How does a nanobody grip a patch of helices and loops where leucines and tyrosines lie beside lysines and a glutamine? It has to cover nonpolar surface while accommodating charged and polar neighbours. That is the problem posed by this target, a helix-turn-helix domain-containing protein from Schaedlerella.

Target: MQALIRKAEMDYCRSVRTLSRTNSRNTLVKRCKNMVYQQLHSRITSKDLAEQLEVSQSYLSRLFVREEGMKLTNYIAHVKIEAAKKKLLYTRDSYEEIAYALGFSTQSHFGQVFKKYAGMTPGQYQKLYRN

Starting nanobody: QVQLQESGGGLVQAGGSLRLSCAASGSRGSMNVMGWYRQAPGKLRELVAAINTSGKTVYADSVKGRFTISRDNAKNTVYLQMNSLKAEDTAVYYCNAQTFVGGTLEAYWGQGTQVTVSS

Here is the predicted structure of the unmutated complex.
Amino acid sequence: MQALIRKAEMDYCRSVRTLSRTNSRNTLVKRCKNMVYQQLHSRITSKDLAEQLEVSQSYLSRLFVREEGMKLTNYIAHVKIEAAKKKLLYTRDSYEEIAYALGFSTQSHFGQVFKKYAGMTPGQYQKLYRN
Amino acid sequence: QVQLQESGGGLVQAGGSLRLSCAASGSRGSMNVMGWYRQAPGKLRELVAAINTSGKTVYADSVKGRFTISRDNAKNTVYLQMNSLKAEDTAVYYCNAQTFVGGTLEAYWGQGTQVTVSS
Repeated sequence: MQALIRKAEMDYCRSVRTLSRTNSRNTLVKRCKNMVYQQLHSRITSKDLAEQLEVSQSYLSRLFVREEGMKLTNYIAHVKIEAAKKKLLYTRDSYEEIAYALGFSTQSHFGQVFKKYAGMTPGQYQKLYRN
Repeated sequence: QVQLQESGGGLVQAGGSLRLSCAASGSRGSMNVMGWYRQAPGKLRELVAAINTSGKTVYADSVKGRFTISRDNAKNTVYLQMNSLKAEDTAVYYCNAQTFVGGTLEAYWGQGTQVTVSS
């Protein structure tokens, strides 16, 4: 479980190094990532995260790409989809229950995002991994 | 320790073919799921194809009809036959293997092999 989460995060956030970082910039991105994990069960937007961090949305978005090599919105989706994979394997929750537990407004949107980031539908994922 | 060893990458002209292979060593048995992911610069890693021990497969829509995944359970080896290659297939291809250890799905990754399709 923890190993799966850490591995998924590393695969997600694979290193694109930049040399222009500062301690305060590195801390801000680290705080942002922690907030995504802590608020995983809520609808999370980059706007909400920027407000909580007391910075502009455009600044946070540019900084996140520079530090992590991916857009913050893509990072949020990837973290949610990795959590969805675990729920599909280890719980009996319906796709609707999983969607709402991870802050998606509809099962249809959850399915679209899942396929985009996992490369297969939730049903295909279960068929392949669930025995 | 489980280790994955990829081979078969390289440079090929558009329309050409490559065959990737990946052997898993150091495991107690067959890996439950084996597959291939790819990542182009500036893009997210994406699934290409995966196959389980019973031969069930999943393919990315972008590669269906062109790529074929297969496996040899006895050799713990997965293969990806890539035909009709396009420039868009250029990426680092990573072998992935997953198995249950104590009821938890553990994943292992290869170091990746470069596939470059010239137009």

Nothing here is measured: the structures are computed, and each outcome is a model's judgement of the variant's interface. Every step edits the incumbent, the best design so far. Numbering is sequential along each chain, and edited positions always belong to the binder.

## Step 1

What follows from V to K at position 33 with A to L at position 50?

Predicted binding is sharply reduced. V33 in CDR1 rests against target L128 and Y129, and A50 in CDR2 grazes L128. The variant cannot be placed reliably. Burying a charge or crowding this nonpolar patch could each be responsible.

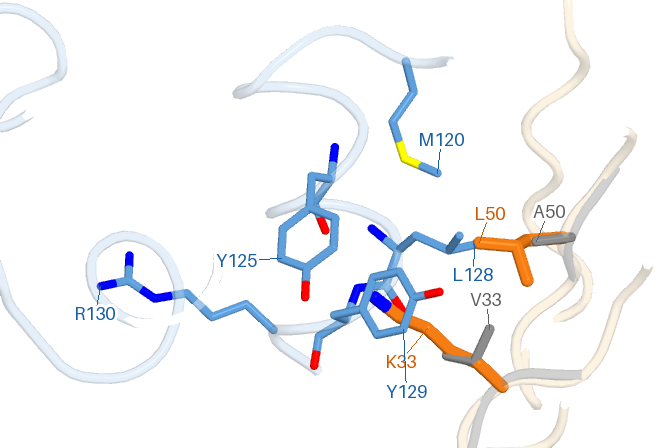
V to K at 33 and A to L at 50 are overlaid on the earlier pose near target L128 and Y129, with old side chains gray, new ones orange and target residues blue. Dashes in these pictures mark polar contacts in a single prediction; the description keeps to bonds found in a majority of the models.

## Step 2

Does A to G at position 107 matter?

Predicted binding is essentially unchanged. This CDR3 residue has no lasting target contact with or without its methyl group, and the starting design remains the incumbent.

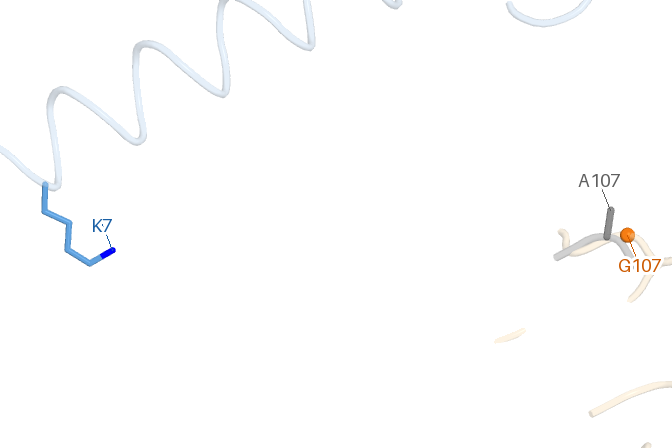
A to G at 107 is shown with target K7.

## Step 3

How does V to M at position 33 fare with N to F at position 52?

The pair greatly reduces predicted binding. V33 and CDR2's N52 both lie against target L128, and their replacements yield no trustworthy pose. Both newcomers are nonpolar but larger, so size or lost polarity may be the trouble.

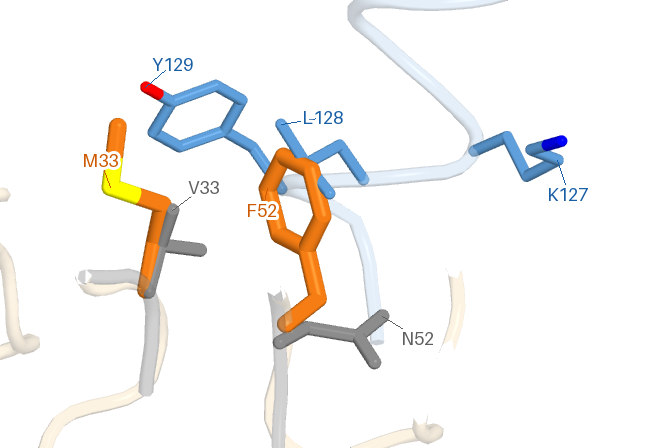
V to M at 33 and N to F at 52 are overlaid on the earlier pose beside target K127, L128 and Y129.

## Step 4

What about V to I at position 33 with Y to M at position 108?

Predicted binding stays about level, and neither edit is kept. Isoleucine preserves valine's contacts with target L128 and Y129, while position 108 in CDR3 stays unengaged. The binder shifts, and its Y59 backbone gains a hydrogen bond to target Q124.

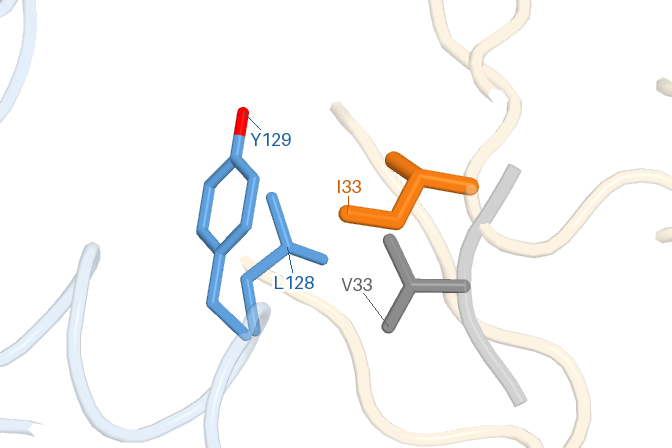
V to I at 33 appears beside target L128 and Y129.

## Step 5

What does A to W at position 50 do?

Predicted binding is much reduced. Alanine only brushes target L128, and with tryptophan no dependable pose emerges. Any space there is probably too small for an indole ring.

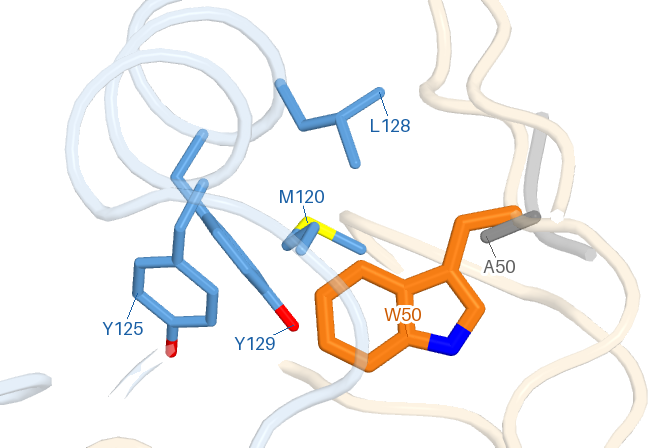
A to W at 50 is shown with target M120, Y125, L128 and Y129.

## Step 6

How does F to H at position 100 compare?

It leaves predicted binding much the same. This CDR3 phenylalanine skims target Y90 and Y129; histidine, in a shifted pose, skims only Y90. Such glancing contacts seem to contribute little.

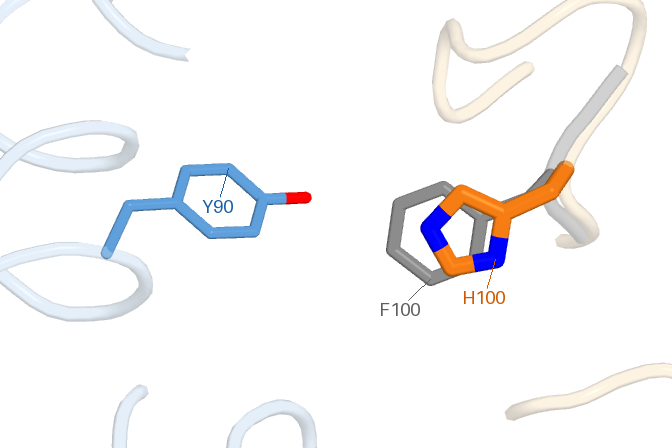
F to H at 100 appears near target Y90, with the old binder overlaid on the new pose.

## Step 7

What comes of V to W at position 58?

Predicted binding is about unchanged. This CDR2 valine touches target M120 and L128, whereas tryptophan reaches G119, M120 and Q124. The pose moves and binder Q98 loses its hydrogen bond to target Y129, so gains and losses may cancel.

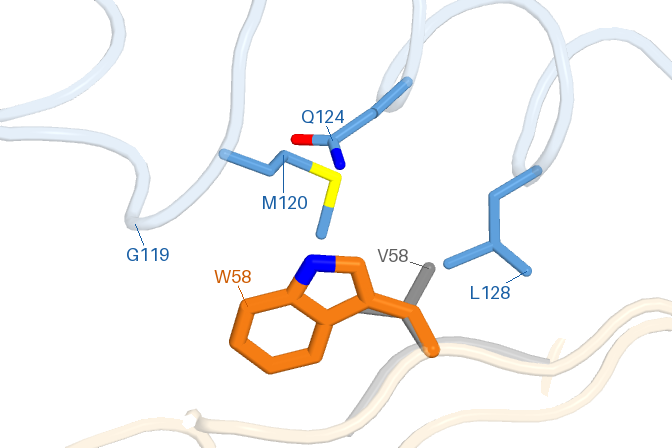
V to W at 58 appears with target G119, M120, Q124 and L128, the old binder overlaid on the new pose.

## Step 8

What follows from Q to S at position 98 with T to V at position 104?

Predicted binding is improved, and both CDR3 edits enter the incumbent. Serine keeps the hydrogen bond to target Y129 without glutamine's packing against it. T104 touches target L4, while V104 has no stable partner. A shorter side chain at 98 may let the binder settle into its shifted pose, but neither edit is tested alone.

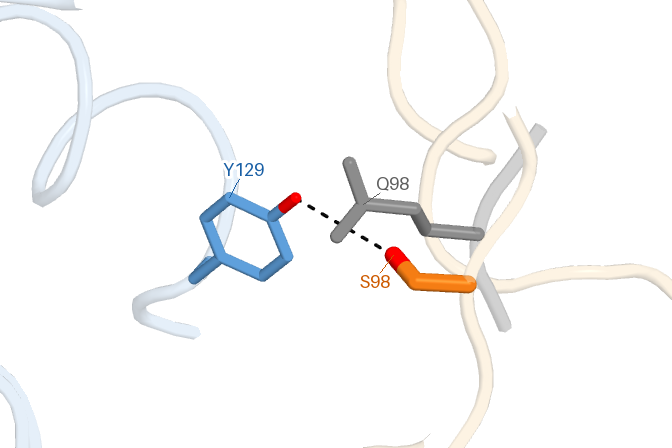
Q to S at 98 is shown beside target Y129.

## Step 9

How does V to I at position 33 fare on this incumbent?

Predicted binding is sharply reduced. The pose shifts, yet isoleucine still meets target L128 and Y129, so the contacts do not explain the loss. Its tolerance in step 4 suggests that room for the extra carbon depends on the surrounding sequence.

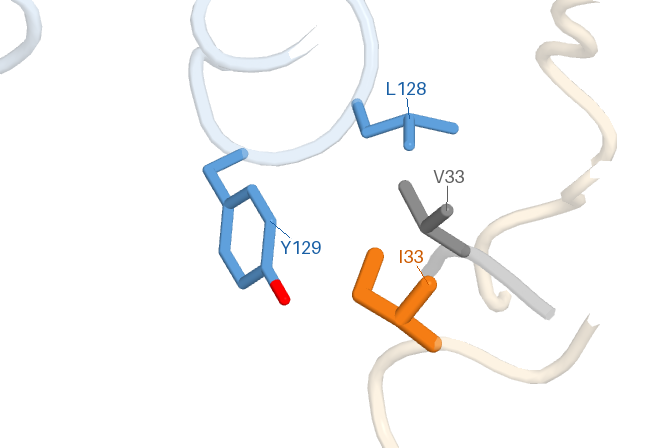
V to I at 33 is drawn with target L128 and Y129.

## Step 10

What about N to I at position 52 with F to L at position 100?

Predicted binding is heavily reduced. N52 lies against target L128 and hydrogen-bonds to its backbone, while F100 merely grazes target Y90. The variant has no reliable pose. Isoleucine's side chain cannot supply that bond, a plausible cause, though the second edit may contribute.

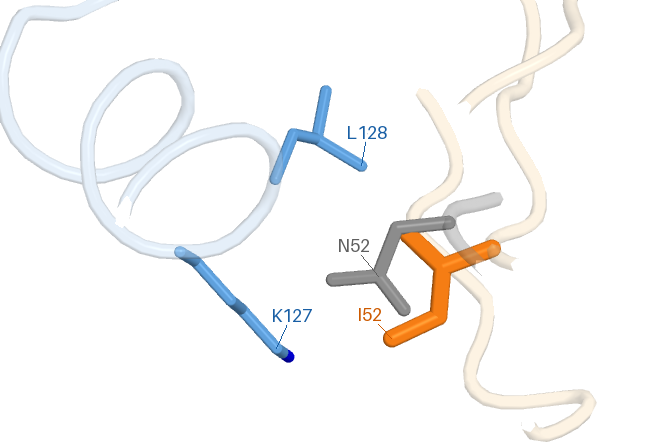
N to I at 52 appears with target K127 and L128.

## Step 11

What does K to W at position 56 do?

It improves predicted binding and joins the incumbent. This CDR2 lysine lies against target K127, whereas tryptophan spans Q124, K127 and L128. A broad, neutral ring probably suits their carbon-rich surfaces and removes a like charge.

The binder also repositions. Its D61 forms a salt bridge with target K115, its L47 meets target G119, and its V58 trades target Q124 and L128 for M120. Its T57 backbone loses a hydrogen bond to target K127.

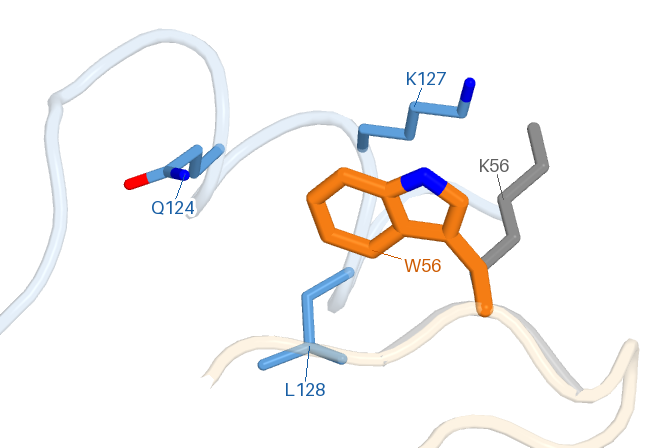
K to W at 56 appears with target Q124, K127 and L128, the old binder overlaid on the new pose.

## Step 12

Does E to K at position 106 matter?

Predicted binding holds about steady. Neither residue engages the target consistently from this CDR3 position, which may be why reversing the charge does so little.

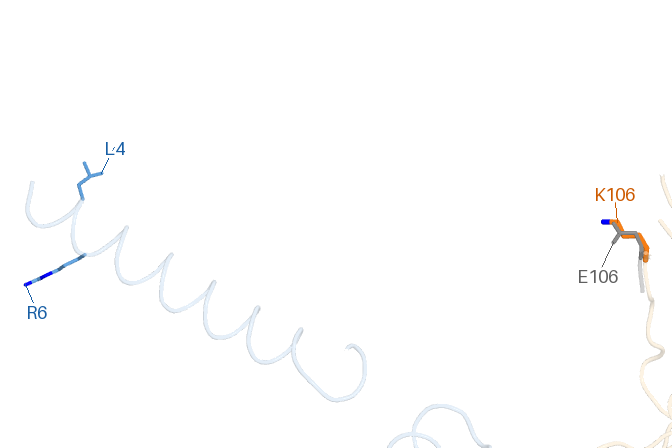
E to K at 106 is shown with target L4 and R6.

## Step 13

How does L to Y at position 105 compare?

Predicted binding is roughly unchanged, so leucine stays. This CDR3 residue touches target L89 and Y129, and its backbone hydrogen-bonds to Y90. In a shifted pose, tyrosine keeps all this and adds packing against Y90 and a hydrogen bond to Y129's backbone; binder V104 also reaches Y90. Why these additions bring no gain is unclear.

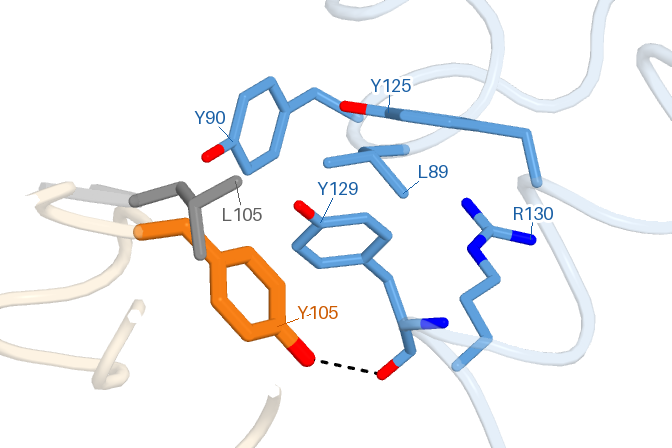
L to Y at 105 appears among target L89, Y90 and Y129.

## Step 14

What comes of T to Y at position 53?

There is little change in predicted binding. Although the pose moves, neither side chain finds a lasting partner from this CDR2 position.

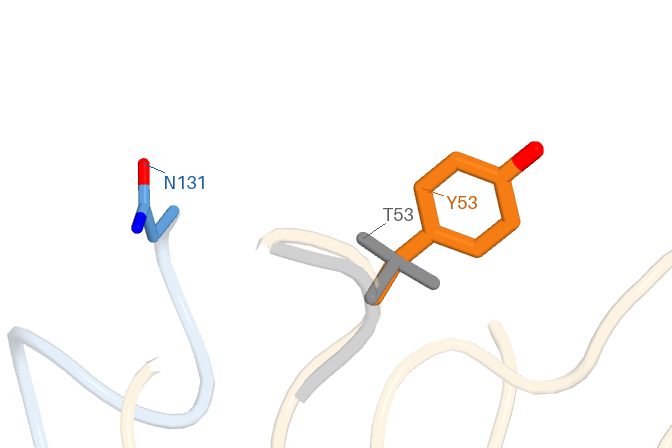
T to Y at 53 is drawn with target N131.

## Step 15

What follows from W to R at position 56 with F to R at position 100?

Predicted binding is reduced. R56 retains only target K127 as a contact, bringing positive charges together. R100 replaces light contacts with hydrogen bonds to target Y90 and the Y129 backbone. Binder V58 gains target L128, but binder A50 and L105 lose target L128 and L89 respectively. Repulsion and lost packing may outweigh the new bonds.

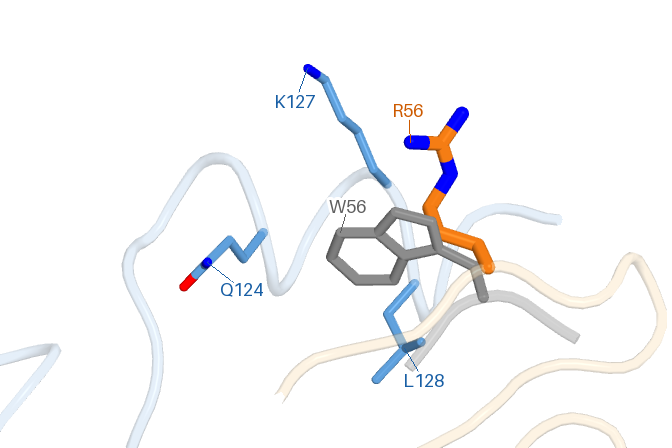
W to R at 56 appears beside target Q124, K127 and L128.

## Step 16

How does T to I at position 53 fare with W to K at position 56?

Together they greatly reduce predicted binding. Position 53 remains unengaged, and lysine only brushes target K127 and L128. As the pose shifts, binder T57 regains its hydrogen bond to K127, but binder N52 loses its bond to that residue's backbone. Given step 11, removing the ring is the likelier cause.

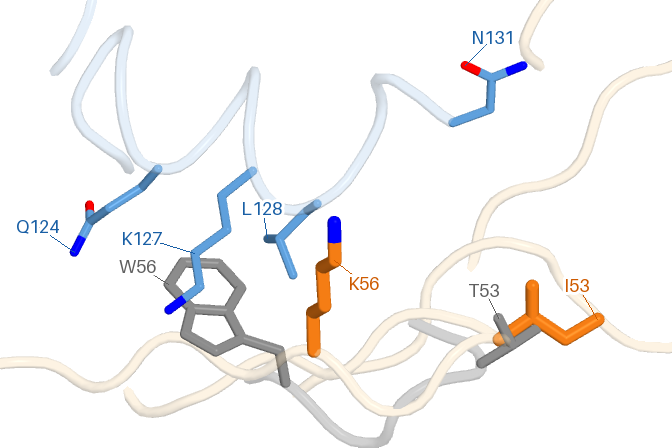
T to I at 53 and W to K at 56 are shown with target Q124, K127, L128 and N131.

## Step 17

What does S to L at position 98 do?

Predicted binding is strongly reduced. In the incumbent, serine just grazes target Y129. Leucine presses against it, the pose shifts, and binder L105 loses target L89. Bulk here may push CDR3 out of place, consistent with step 8.

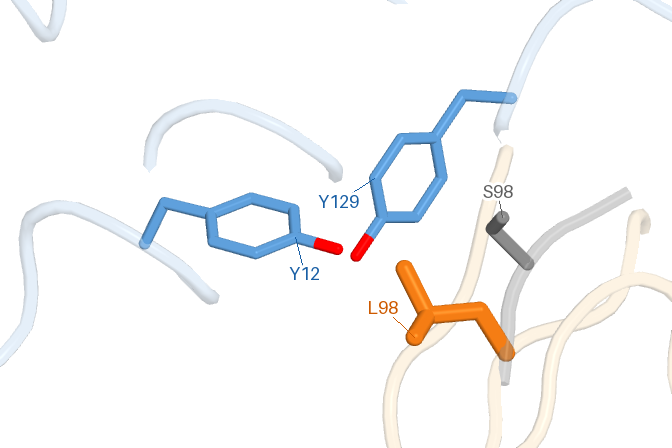
S to L at 98 is drawn with target Y12 and Y129.

## What this target wants

The best design is the incumbent from step 11, with Q to S at position 98, T to V at position 104 and K to W at position 56. Its predicted binding is greatly improved over the start, and its interface is modelled with moderate confidence.

Final nanobody: QVQLQESGGGLVQAGGSLRLSCAASGSRGSMNVMGWYRQAPGKLRELVAAINTSGWTVYADSVKGRFTISRDNAKNTVYLQMNSLKAEDTAVYYCNASTFVGGVLEAYWGQGTQVTVSS

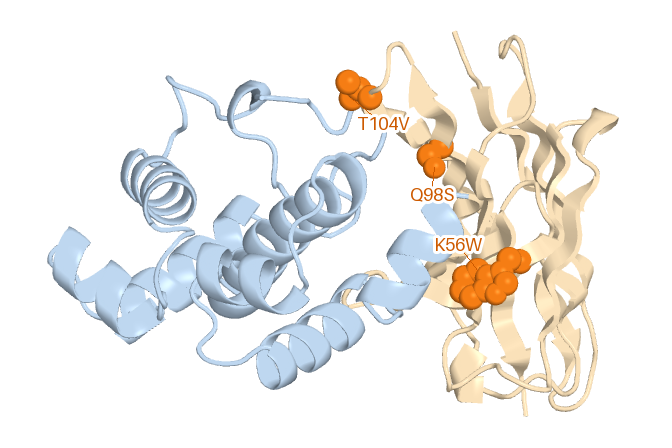
The final complex shows the target in pale blue, the binder in pale orange and the edited side chains as orange spheres.

The predictions favor a close fit around target L128 and Y129: valine at binder position 33, little bulk at 50, a hydrogen-bonding asparagine at 52, a broad aromatic ring at 56 and probably a small polar residue at 98. At 105, leucine or tyrosine covers target L89 and Y129 while the backbone bonds to Y90. Around this core, binder V58 meets target M120, and framework L44, L47 and D61 contact target M70 and N74, G119, and K115 respectively, though those framework positions are untested.

The predictions disfavor tryptophan at 50, positive charge at 56, leucine at 98 and, less certainly, larger residues at 33 or nonpolar ones at 52. They offer little reward for editing the unengaged positions 53 and 106 to 108, or for adding contacts without regard to fit.